# Side-chain substitutions in a nanobody against an Alicyclobacillus DUF6504 protein

A site built largely from β-strands poses a problem of fit and polarity. Its backbone has little freedom to yield, and nonpolar side chains lie close to charged and hydrogen-bonding groups, so a binder must cover the former without stranding the latter away from water. The target here, a DUF6504 domain-containing protein from Alicyclobacillus, presents such a surface to a nanobody (VHH). All structures and changes in binding described below are predictions, and none has been measured.

Target sequence: MGGEEMTKLVYRLIQVEAGGIGEPREFQDGEVSHQIQTVIDHWIEMGEWWNGEGNKQLWRVWTHQGGLFDLECSADARWFIYRVWD

Starting nanobody: QLQLVESGGGLVQAGGSMRLSCAASGSISGKNMGWHRQAPGKQRELVAAISNDPTYYDDSVKGRFTISRDNTKNTVYLQMNSLKVEDTAVYYCARNRPSYTGLYTYWGQGTQVTVSS

Folding the sequences together gives this model.
């Protein structure tokens, strides 16, 4: 049985407080607030250009609570939890 | 239910080294695991964490501590080098599980690390 994928694609809308260069600093997921301790990666993924979507920005972050998340900011500046590292 | 058991703590002189072990009752492969510590009179703080490949270290321990795991033994390690008196604390192994509705953490019982000058 072992060897199952340990990350989960979530794609859940969140509220993000960003810093001066757009980096996420804190995010609210429902009633839970997550303070970002460290941004360990930032990259761009192509959106669905055939449907008018712009590119998406992805941020991999460790939180003060020890969580590891990939957060996504869409071209229209909405933020999502994209992936949770379980 | 996942159980975590820490071992390897004790008394050590400043400048010394110590390795903590955390045995898990189930598979930890690819899972978000961490070490936290709580010094007397202080809040528990994250020291190091490891997921599939990414690692995290608090600035106070970078270059001195190394988190690792052995998936065949379901064990997480914290190698602590160049220990300082300020590293004195109870160290807790944790499974840091961000959930869809909040943060969910399984904790071990803790192991005392005491660094003497």
């Amino acid at each position: 049985m072992g060897g199952e994928e340990m990350t989960k694609l979530v794609y859940r809308l969140i509220q993000v407080e960003a810093g001066g260069i757009g980096e996420p600093r804190e995010f609210q997921d429902g009633e839970v607030s997550h303070q970002i301790q460290t941004v360990i990666d930032h990259w761009i993924e192509m959106g669905e250009w055939w449907n008018g979507e712009g590119n998406k920005q992805l941020w991999r972050v460790w939180t003060h609570q020890g969580g590891l998340f990939d957060l996504e900011c869409s071209a229209d500046a909405r933020w999502f939890i994209y992936r949770v590292w379980d | 239910q996942l159980q975590l058991v820490e071992s390897g703590g004790g008394l050590v002189q400043a400048g010394g080294s110590m390795r903590l072990s955390c045995a898990a009752s189930g598979s930890i492969s690819g899972k978000n695991m961490g070490w936290h510590r709580q010094a007397p009179g202080k809040q528990r703080e994250l020291v190091a964490a490891i997921s599939n490949d990414p690692t995290y270290y608090d600035d106070s321990v970078k270059g001195r501590f190394t988190i690792s795991r052995d998936n065949t033994k379901n064990t997480v390690y914290l190698q602590m080098n160049s220990l300082k008196v300020e590293d004195t604390a109870v160290y807790y192994c944790a499974r840091n599980r961000p959930s869809y509705t909040g943060l969910y953490t399984y904790w071990g019982q803790g192991t005392q690390v005491t660094v003497s000058s």

Residues are numbered sequentially along each chain, without an antibody numbering scheme. All mutations are in the nanobody, whose binding loops are CDR1, CDR2 and CDR3. Each variant is made from, and compared with, the parent sequence, meaning the best design up to that point. The starting nanobody cannot be placed on the target with confidence.

## Isoleucine at 51 and glutamine at 100

With isoleucine in place of Ser51 in CDR2 and glutamine in place of Tyr100 in CDR3, predicted binding is reduced. Neither the parent sequence nor the variant has a reliable pose, so the loss cannot be traced to a contact or to either mutation.

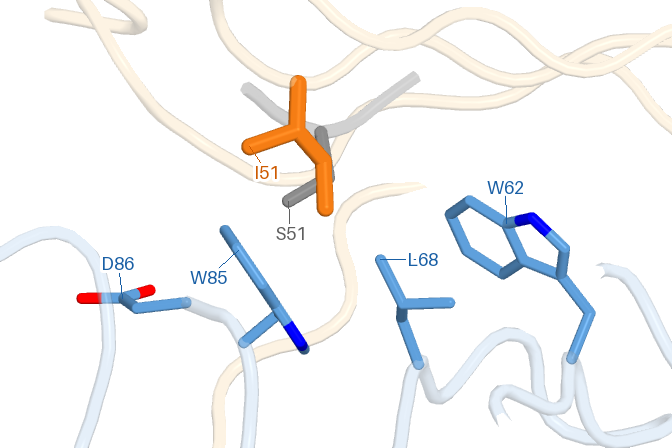
Isoleucine (orange) in place of Ser51 (gray), with target residues Trp62, Leu68, Trp85 and Asp86 (blue). These views use one predicted model apiece and draw its polar contacts as dashes; only those that persist from model to model count as bonds in the text.

## Leucine at 32

Leucine in place of Asn32 in CDR1 is predicted to be harmful. A hydrogen-bonding amide gives way to a hydrocarbon of similar size, but the complex is too uncertain to show why this matters.

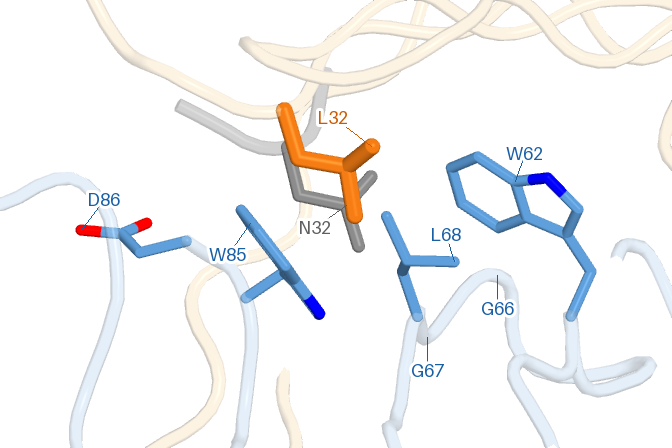
Leucine in place of Asn32, with target Trp62, Gly66, Trp85 and Asp86.

## Tyrosines at 31 and 96

Tyrosine in place of both Lys31 in CDR1 and Asn96 in CDR3 is predicted to be damaging. The pair removes a positive charge and adds two bulky rings. Without a dependable pose, the cause remains open.

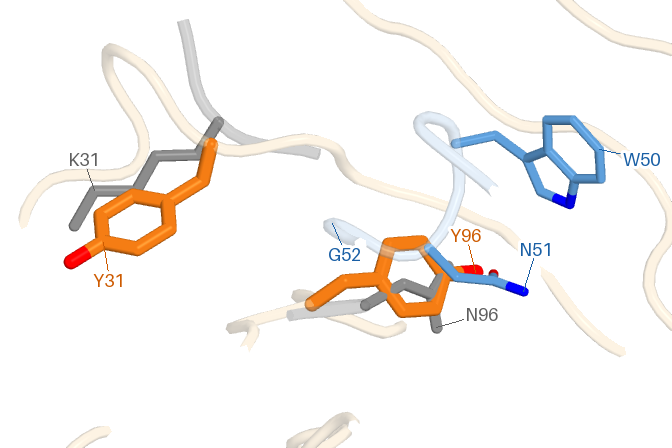
Tyrosines in place of Lys31 and Asn96, with the parent nanobody laid onto the variant's pose beside target Trp50, Asn51 and Gly52.

## Lysine at 97

Lysine in place of Arg97 in CDR3 leaves predicted binding essentially unchanged. The exchange conserves the positive charge, and the nanobody's placement is still unresolved. The mutation is not kept.

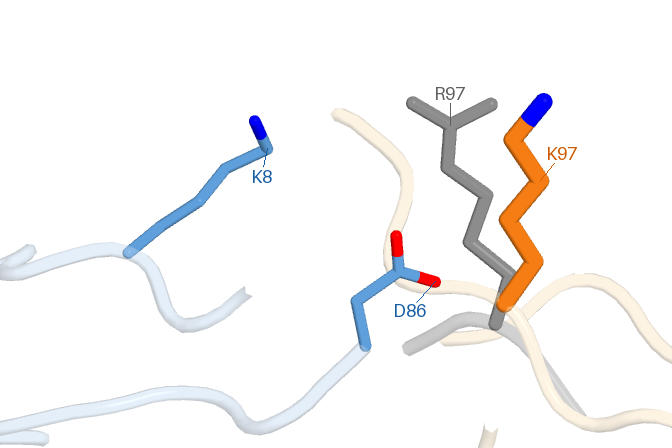
Lysine in place of Arg97, with target Lys8 and Asp86.

## Valine at 98

With valine in place of Pro98 in CDR3, predicted binding is reduced. Losing the proline ring may loosen the loop, although there are no trustworthy contacts against which to check that idea.

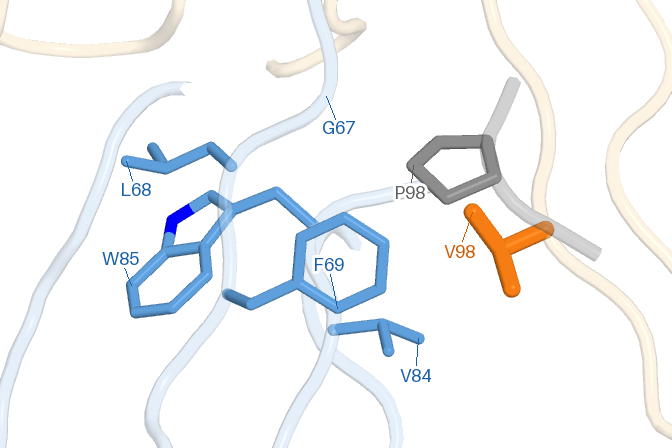
Valine in place of Pro98, with target Phe69, Val84 and Trp85.

## Tyrosine at 30 and valine at 50

Tyrosine in place of Gly30 in CDR1, together with valine in place of Ile50 in CDR2, is predicted to be tolerated. One position gains a ring and the other loses a methylene group, with no net advantage and no settled pose. The starting nanobody remains the parent sequence.

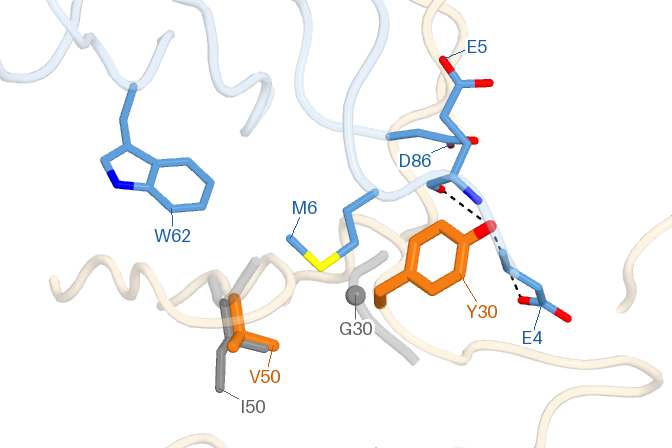
Tyrosine in place of Gly30 and valine in place of Ile50, with target Glu4, Met6, Trp62 and Asp86.

## Isoleucine at 54

With isoleucine in place of Pro54 in CDR2, predicted binding is greatly improved. The complex is now modelled with confidence, and Ile54 rests against Trp62, Leu68 and Trp85, a nonpolar cluster on the target's strands. A branched aliphatic side chain plausibly shields this cluster from water better than the compact proline ring, and removing proline may also let the CDR2 backbone adjust. This variant becomes the parent sequence.

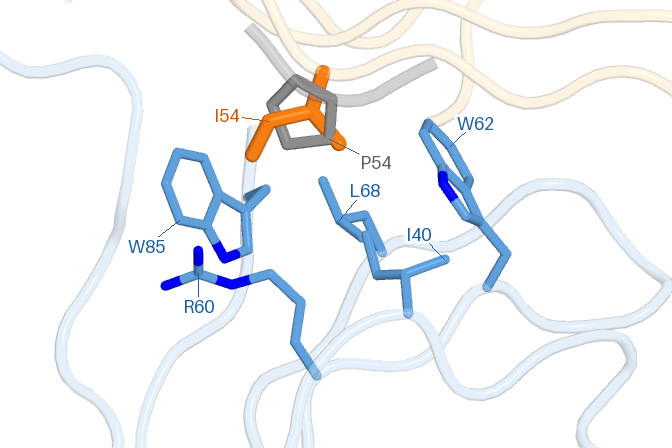
Isoleucine in place of Pro54, with target Ile40, Arg60, Trp62, Leu68 and Trp85.

## Threonine at 96

Threonine in place of Asn96 in CDR3 is predicted to be harmless, with no clear gain. Asparagine lies against target Gly66 and hydrogen-bonds to its backbone, whereas threonine keeps only the packing. Nanobody Leu103 meanwhile gains contact with target His34 and Phe69, which may offset the lost bond. The parent sequence keeps Asn96.

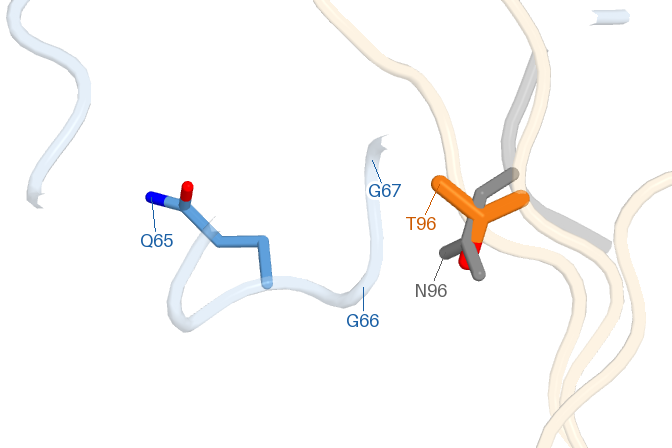
Threonine in place of Asn96, with target Gln65, Gly66 and Gly67.

## Serines at 32 and 58

Serine in place of both Asn32 in CDR1 and Asp58 in CDR2 is predicted to be severely damaging. The Asn32 side chain hydrogen-bonds to the backbone of target Gly66. The shorter serine bonds to the backbone of target Trp85 instead, while the main-chain bond to target Asp86 persists. Position 58 loses only a marginal contact with target Gln37.

New packing by nanobody Ser51 on target Leu68, and by nanobody Leu103 on target His34, does not compensate. The lost link to Gly66 is a plausible cause, but the variant also removes a negative charge, and the two effects cannot be separated.

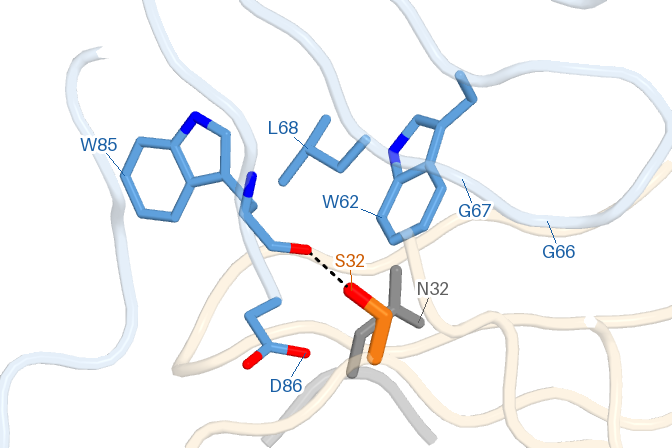
Serine in place of Asn32, with target Gly66, Trp85 and Asp86.

## Tyrosine at 54

With tyrosine in place of Ile54 in CDR2, predicted binding is reduced. The ring retains target Leu68 and Trp85, reaches target Ile40 and Arg60, and hydrogen-bonds to the arginine, but it loses target Trp62. The backbone of nanobody Tyr100 also gains a bond to target Arg12. A close fit to the whole nonpolar cluster appears to be worth more than these additions.

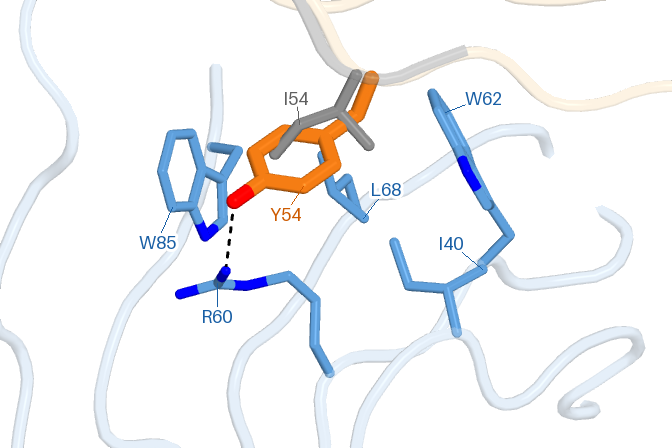
Tyrosine in place of Ile54, with target Ile40, Arg60, Trp62, Leu68 and Trp85.

## Isoleucine at 52

Isoleucine in place of Asn52 in CDR2 is predicted to be harmful. Both side chains lie against target Met6, and isoleucine also meets target Trp85, while the backbone of nanobody Tyr100 gains a hydrogen bond to target Arg12. These added contacts do not explain the loss.

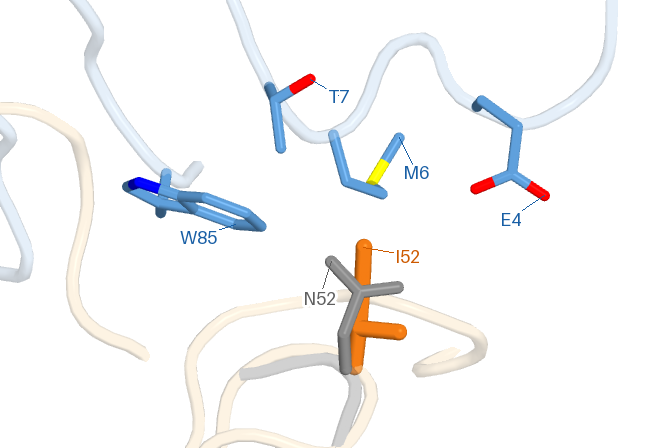
Isoleucine in place of Asn52, with target Glu4, Met6, Thr7 and Trp85.

## Serine at 30 and phenylalanine at 96

When serine in place of Gly30 is combined with phenylalanine in place of Asn96, predicted binding is reduced. In CDR1, glycine only grazes target Met6 and Asp86, whereas serine hydrogen-bonds to the backbone of target Glu4. In CDR3, phenylalanine covers target Gln65 and Gly66 but gives up the bond to the Gly66 backbone. Nanobody Asn52 also parts from target Met6.

Threonine at 96 loses the same bond without penalty, so the bulk of the ring or the loss of glycine's flexibility seems a likelier cause.

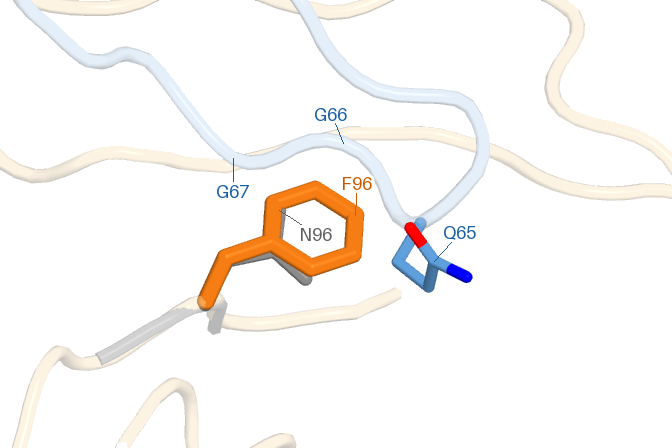
Phenylalanine in place of Asn96, with target Gln65, Gly66 and Gly67.

## Tyrosine at 31 and threonine at 56

Tyrosine in place of Lys31 in CDR1, with threonine in place of Tyr56 in CDR2, is predicted to be very harmful. In the parent sequence, Lys31 forms a salt bridge with target Asp86, and Tyr56 lies across target Gln37, Thr38 and Trp62, hydrogen-bonding to the glutamine. The variant lacks both the charge and that ring, and it can no longer be placed reliably. Either mutation could be responsible.

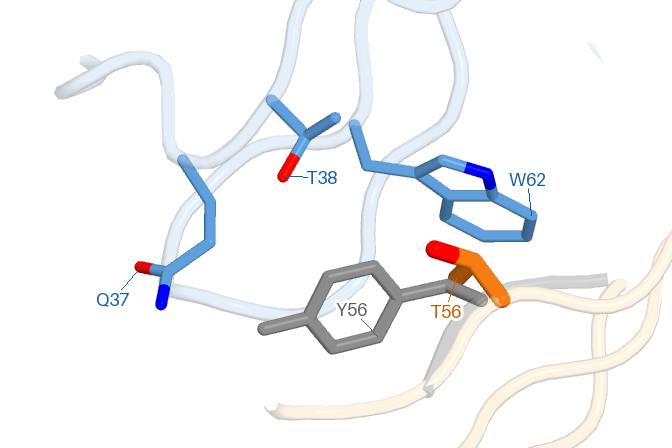
Threonine in place of Tyr56, with the variant laid onto the parent's pose beside target Gln37, Thr38 and Trp62.

## Threonine at 96 and tyrosine at 101

Threonine in place of Asn96 and tyrosine in place of Thr101, both in CDR3, are together predicted to be advantageous. Thr101 scarcely reaches target Val32, whereas tyrosine packs against target Arg12 and Asp29, charged residues that a broad ring with a polar tip can suit. As before, Thr96 stays against target Gly66 without the hydrogen bond, and nanobody Leu103 gains target His34 and Phe69.

Because Thr96 alone is neutral in the same parent sequence, the gain probably comes from Tyr101, by itself or in concert with Thr96. Both mutations are carried forward.

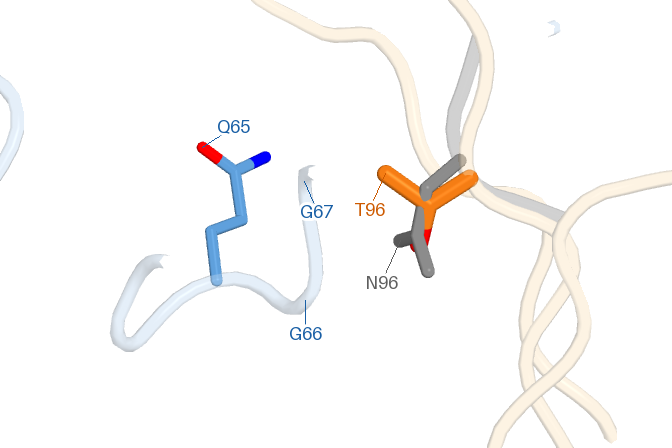
Threonine in place of Asn96, with target Gln65, Gly66 and Gly67.

## Histidine at 56 and aspartate at 96

With histidine in place of Tyr56 in CDR2 and aspartate in place of Thr96 in CDR3, predicted binding is sharply reduced, and the pose becomes uncertain. The smaller histidine may fail to reproduce tyrosine's packing on target Gln37, Thr38 and Trp62, or its bond to Gln37. Aspartate brings a charge to where threonine meets target Gly66, and burying it could be costly. Neither explanation is tested alone.

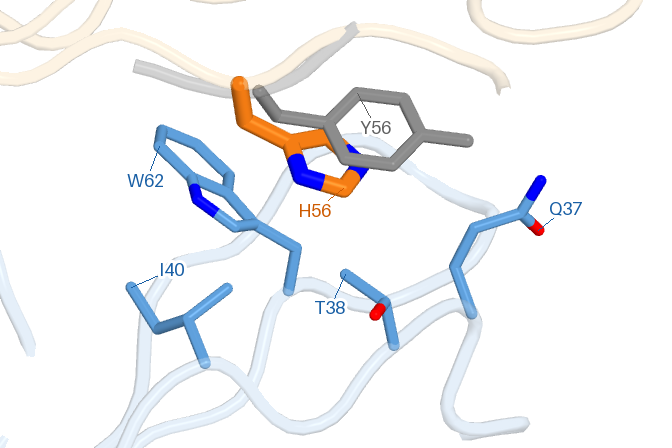
Histidine in place of Tyr56, with the variant laid onto the parent's pose beside target Gln37, Thr38, Ile40 and Trp62.

## Alanine at 51 and glutamate at 103

Alanine in place of Ser51 in CDR2, paired with glutamate in place of Leu103 in CDR3, is predicted to be damaging. Alanine packs against target Trp62 and Trp85, which serine only brushes. Leucine lies on target His34, Gly67 and Phe69. Glutamate stays in that region and hydrogen-bonds to target His34, Thr63 and the Gly67 backbone. Elsewhere, nanobody His36 and Thr96 gain contact with target Gln65, while Tyr101 loses target Arg12.

The new bonds may not repay the cost of stripping water from a carboxylate beside Phe69, although a contribution from alanine cannot be excluded.

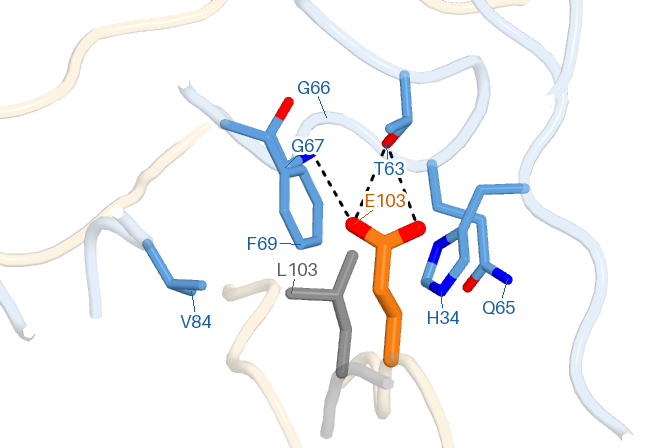
Glutamate in place of Leu103, with target His34, Thr63, Gln65, Gly67 and Phe69.

## Phenylalanine at 54

Phenylalanine in place of Ile54 in CDR2 reduces predicted binding. In this parent sequence, isoleucine touches target Arg60, Trp62, Leu68 and Trp85. The ring adds target Ile40 but loses Leu68. The wider interface shifts too: nanobody Lys31 gains a salt bridge to target Asp86, and nanobody Asn32 and Ser51 engage target Trp62, while nanobody Leu46 and Asn52 lose target Gly66 and Met6, respectively.

Like tyrosine, phenylalanine gives up part of the cluster, which suggests that the difficulty lies in the ring's size or shape.

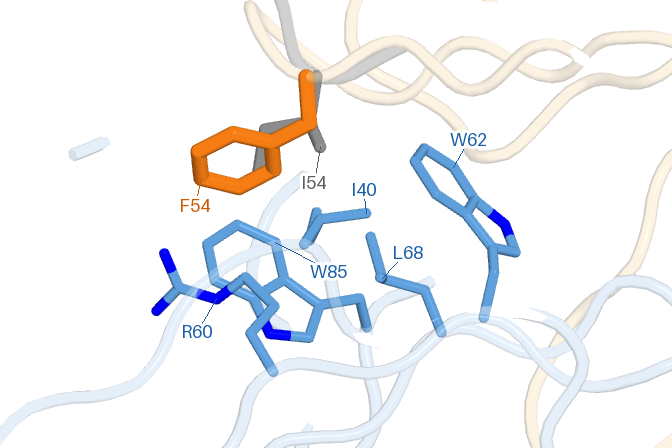
Phenylalanine in place of Ile54, with target Ile40, Arg60, Trp62, Leu68 and Trp85.

## Alanine at 51 and tyrosine at 98

Alanine in place of Ser51 in CDR2, paired with tyrosine in place of Pro98 in CDR3, is predicted to be helpful. Proline touches target Val84 and Asp86. Tyrosine packs among target Val10, Phe69, Ile81 and Val84 and hydrogen-bonds to target Arg12 and Asp29, while its backbone bonds to target Lys8 and Asp86. Alanine turns serine's glancing contact with target Trp85 into packing.

Nanobody Asn32 gains a bond to the backbone of target Trp85 and packing on Asp86. In exchange, the nanobody loses the Tyr56 bond to target Gln37, the Arg95 salt bridge to target Asp86 and the Thr96 contact with target Gly66. Tyrosine seems well matched to a nonpolar patch with a charged rim, but neither mutation is tested alone. Both enter the parent sequence.

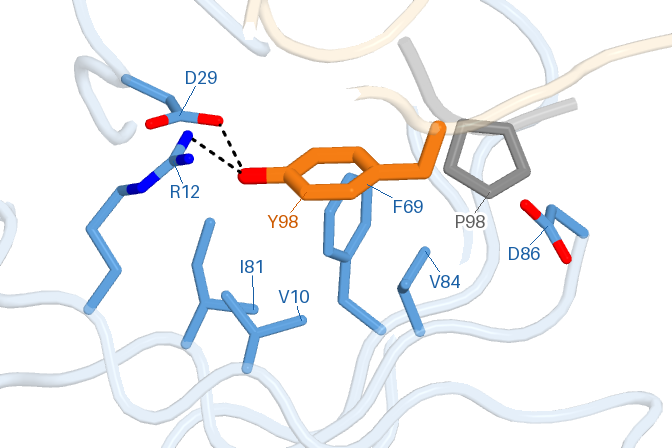
Tyrosine in place of Pro98, with target Val10, Arg12, Asp29, Phe69, Ile81 and Val84.

## Tyrosine at 31

With tyrosine in place of Lys31 in CDR1, predicted binding is greatly reduced, and the nanobody loses its well-defined placement. Lysine makes only slight contact with target Met6 and Asp86 in this parent sequence, so direct contacts do not account for so large an effect. Its charge may matter at longer range, or the ring may not fit. This mutation could also suffice to explain the earlier loss when it accompanies Thr56.

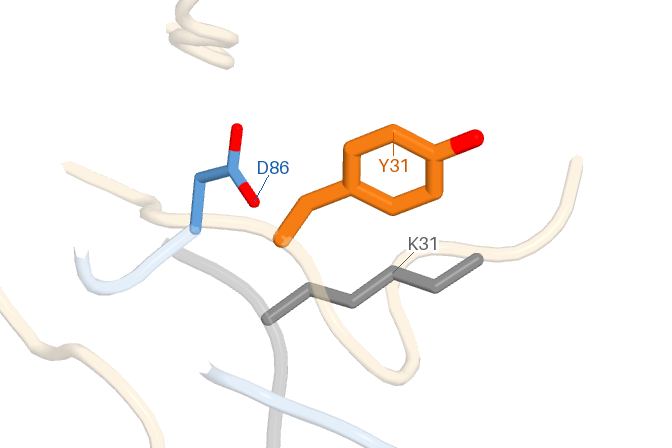
Tyrosine in place of Lys31, with target Asp86.

## The resulting design

The best design overall carries alanine in place of Ser51, isoleucine in place of Pro54, threonine in place of Asn96, and tyrosine in place of both Pro98 and Thr101. Its predicted binding is greatly improved over the start, and its interface is modelled with confidence.

Final nanobody: QLQLVESGGGLVQAGGSMRLSCAASGSISGKNMGWHRQAPGKQRELVAAIANDITYYDDSVKGRFTISRDNTKNTVYLQMNSLKVEDTAVYYCARTRYSYYGLYTYWGQGTQVTVSS

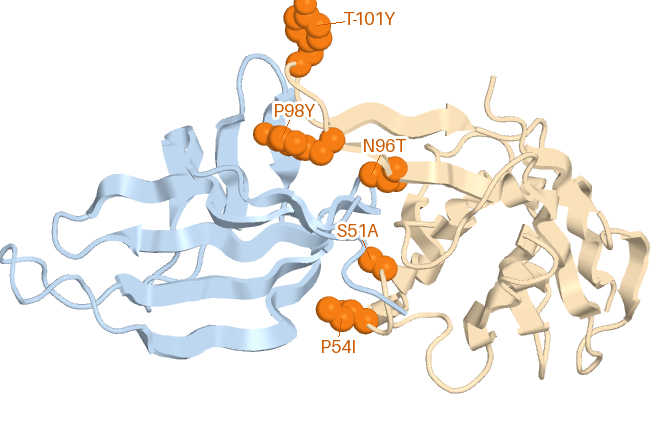
The final complex, with the target in pale blue, the nanobody in pale orange and side chains that differ from the start as orange spheres.

## What this target wants from a binder

The predictions most clearly favor a branched aliphatic side chain at nanobody position 54, where isoleucine covers target Trp62, Leu68 and Trp85 and outperforms proline, tyrosine and phenylalanine. Nanobody Ala49, Ala51 and Tyr56 add packing around the same tryptophans, and the Thr55 backbone bonds to Trp62, although their separate contributions are unknown.

In CDR3, the favored design has tyrosine at 98, offering a ring to the patch around target Phe69 and Val84 and a hydroxyl to target Arg12 and Asp29. Tyrosine is also favored at 101, though it is not among the final design's steady contacts. Leucine at 103 covers target His34 and Phe69, and position 96 accepts a small, neutral, polar residue, either asparagine or threonine. In CDR1, the predictions favor keeping Lys31 and Asn32, the latter bonding to the target backbone at Gly66 and Trp85.

Single mutations argue against tyrosine at 31, isoleucine at 52 and aromatic rings at 54, and, in the starting nanobody, against leucine at 32 and valine at 98. Serine at 32, smaller residues at 56, phenylalanine or aspartate at 96 and glutamate at 103 are disfavored less certainly, since each appears only in a pair. Extra contacts alone are a poor guide: the predictions favor side chains that fit the nonpolar patches closely, with polar groups placed at their edges.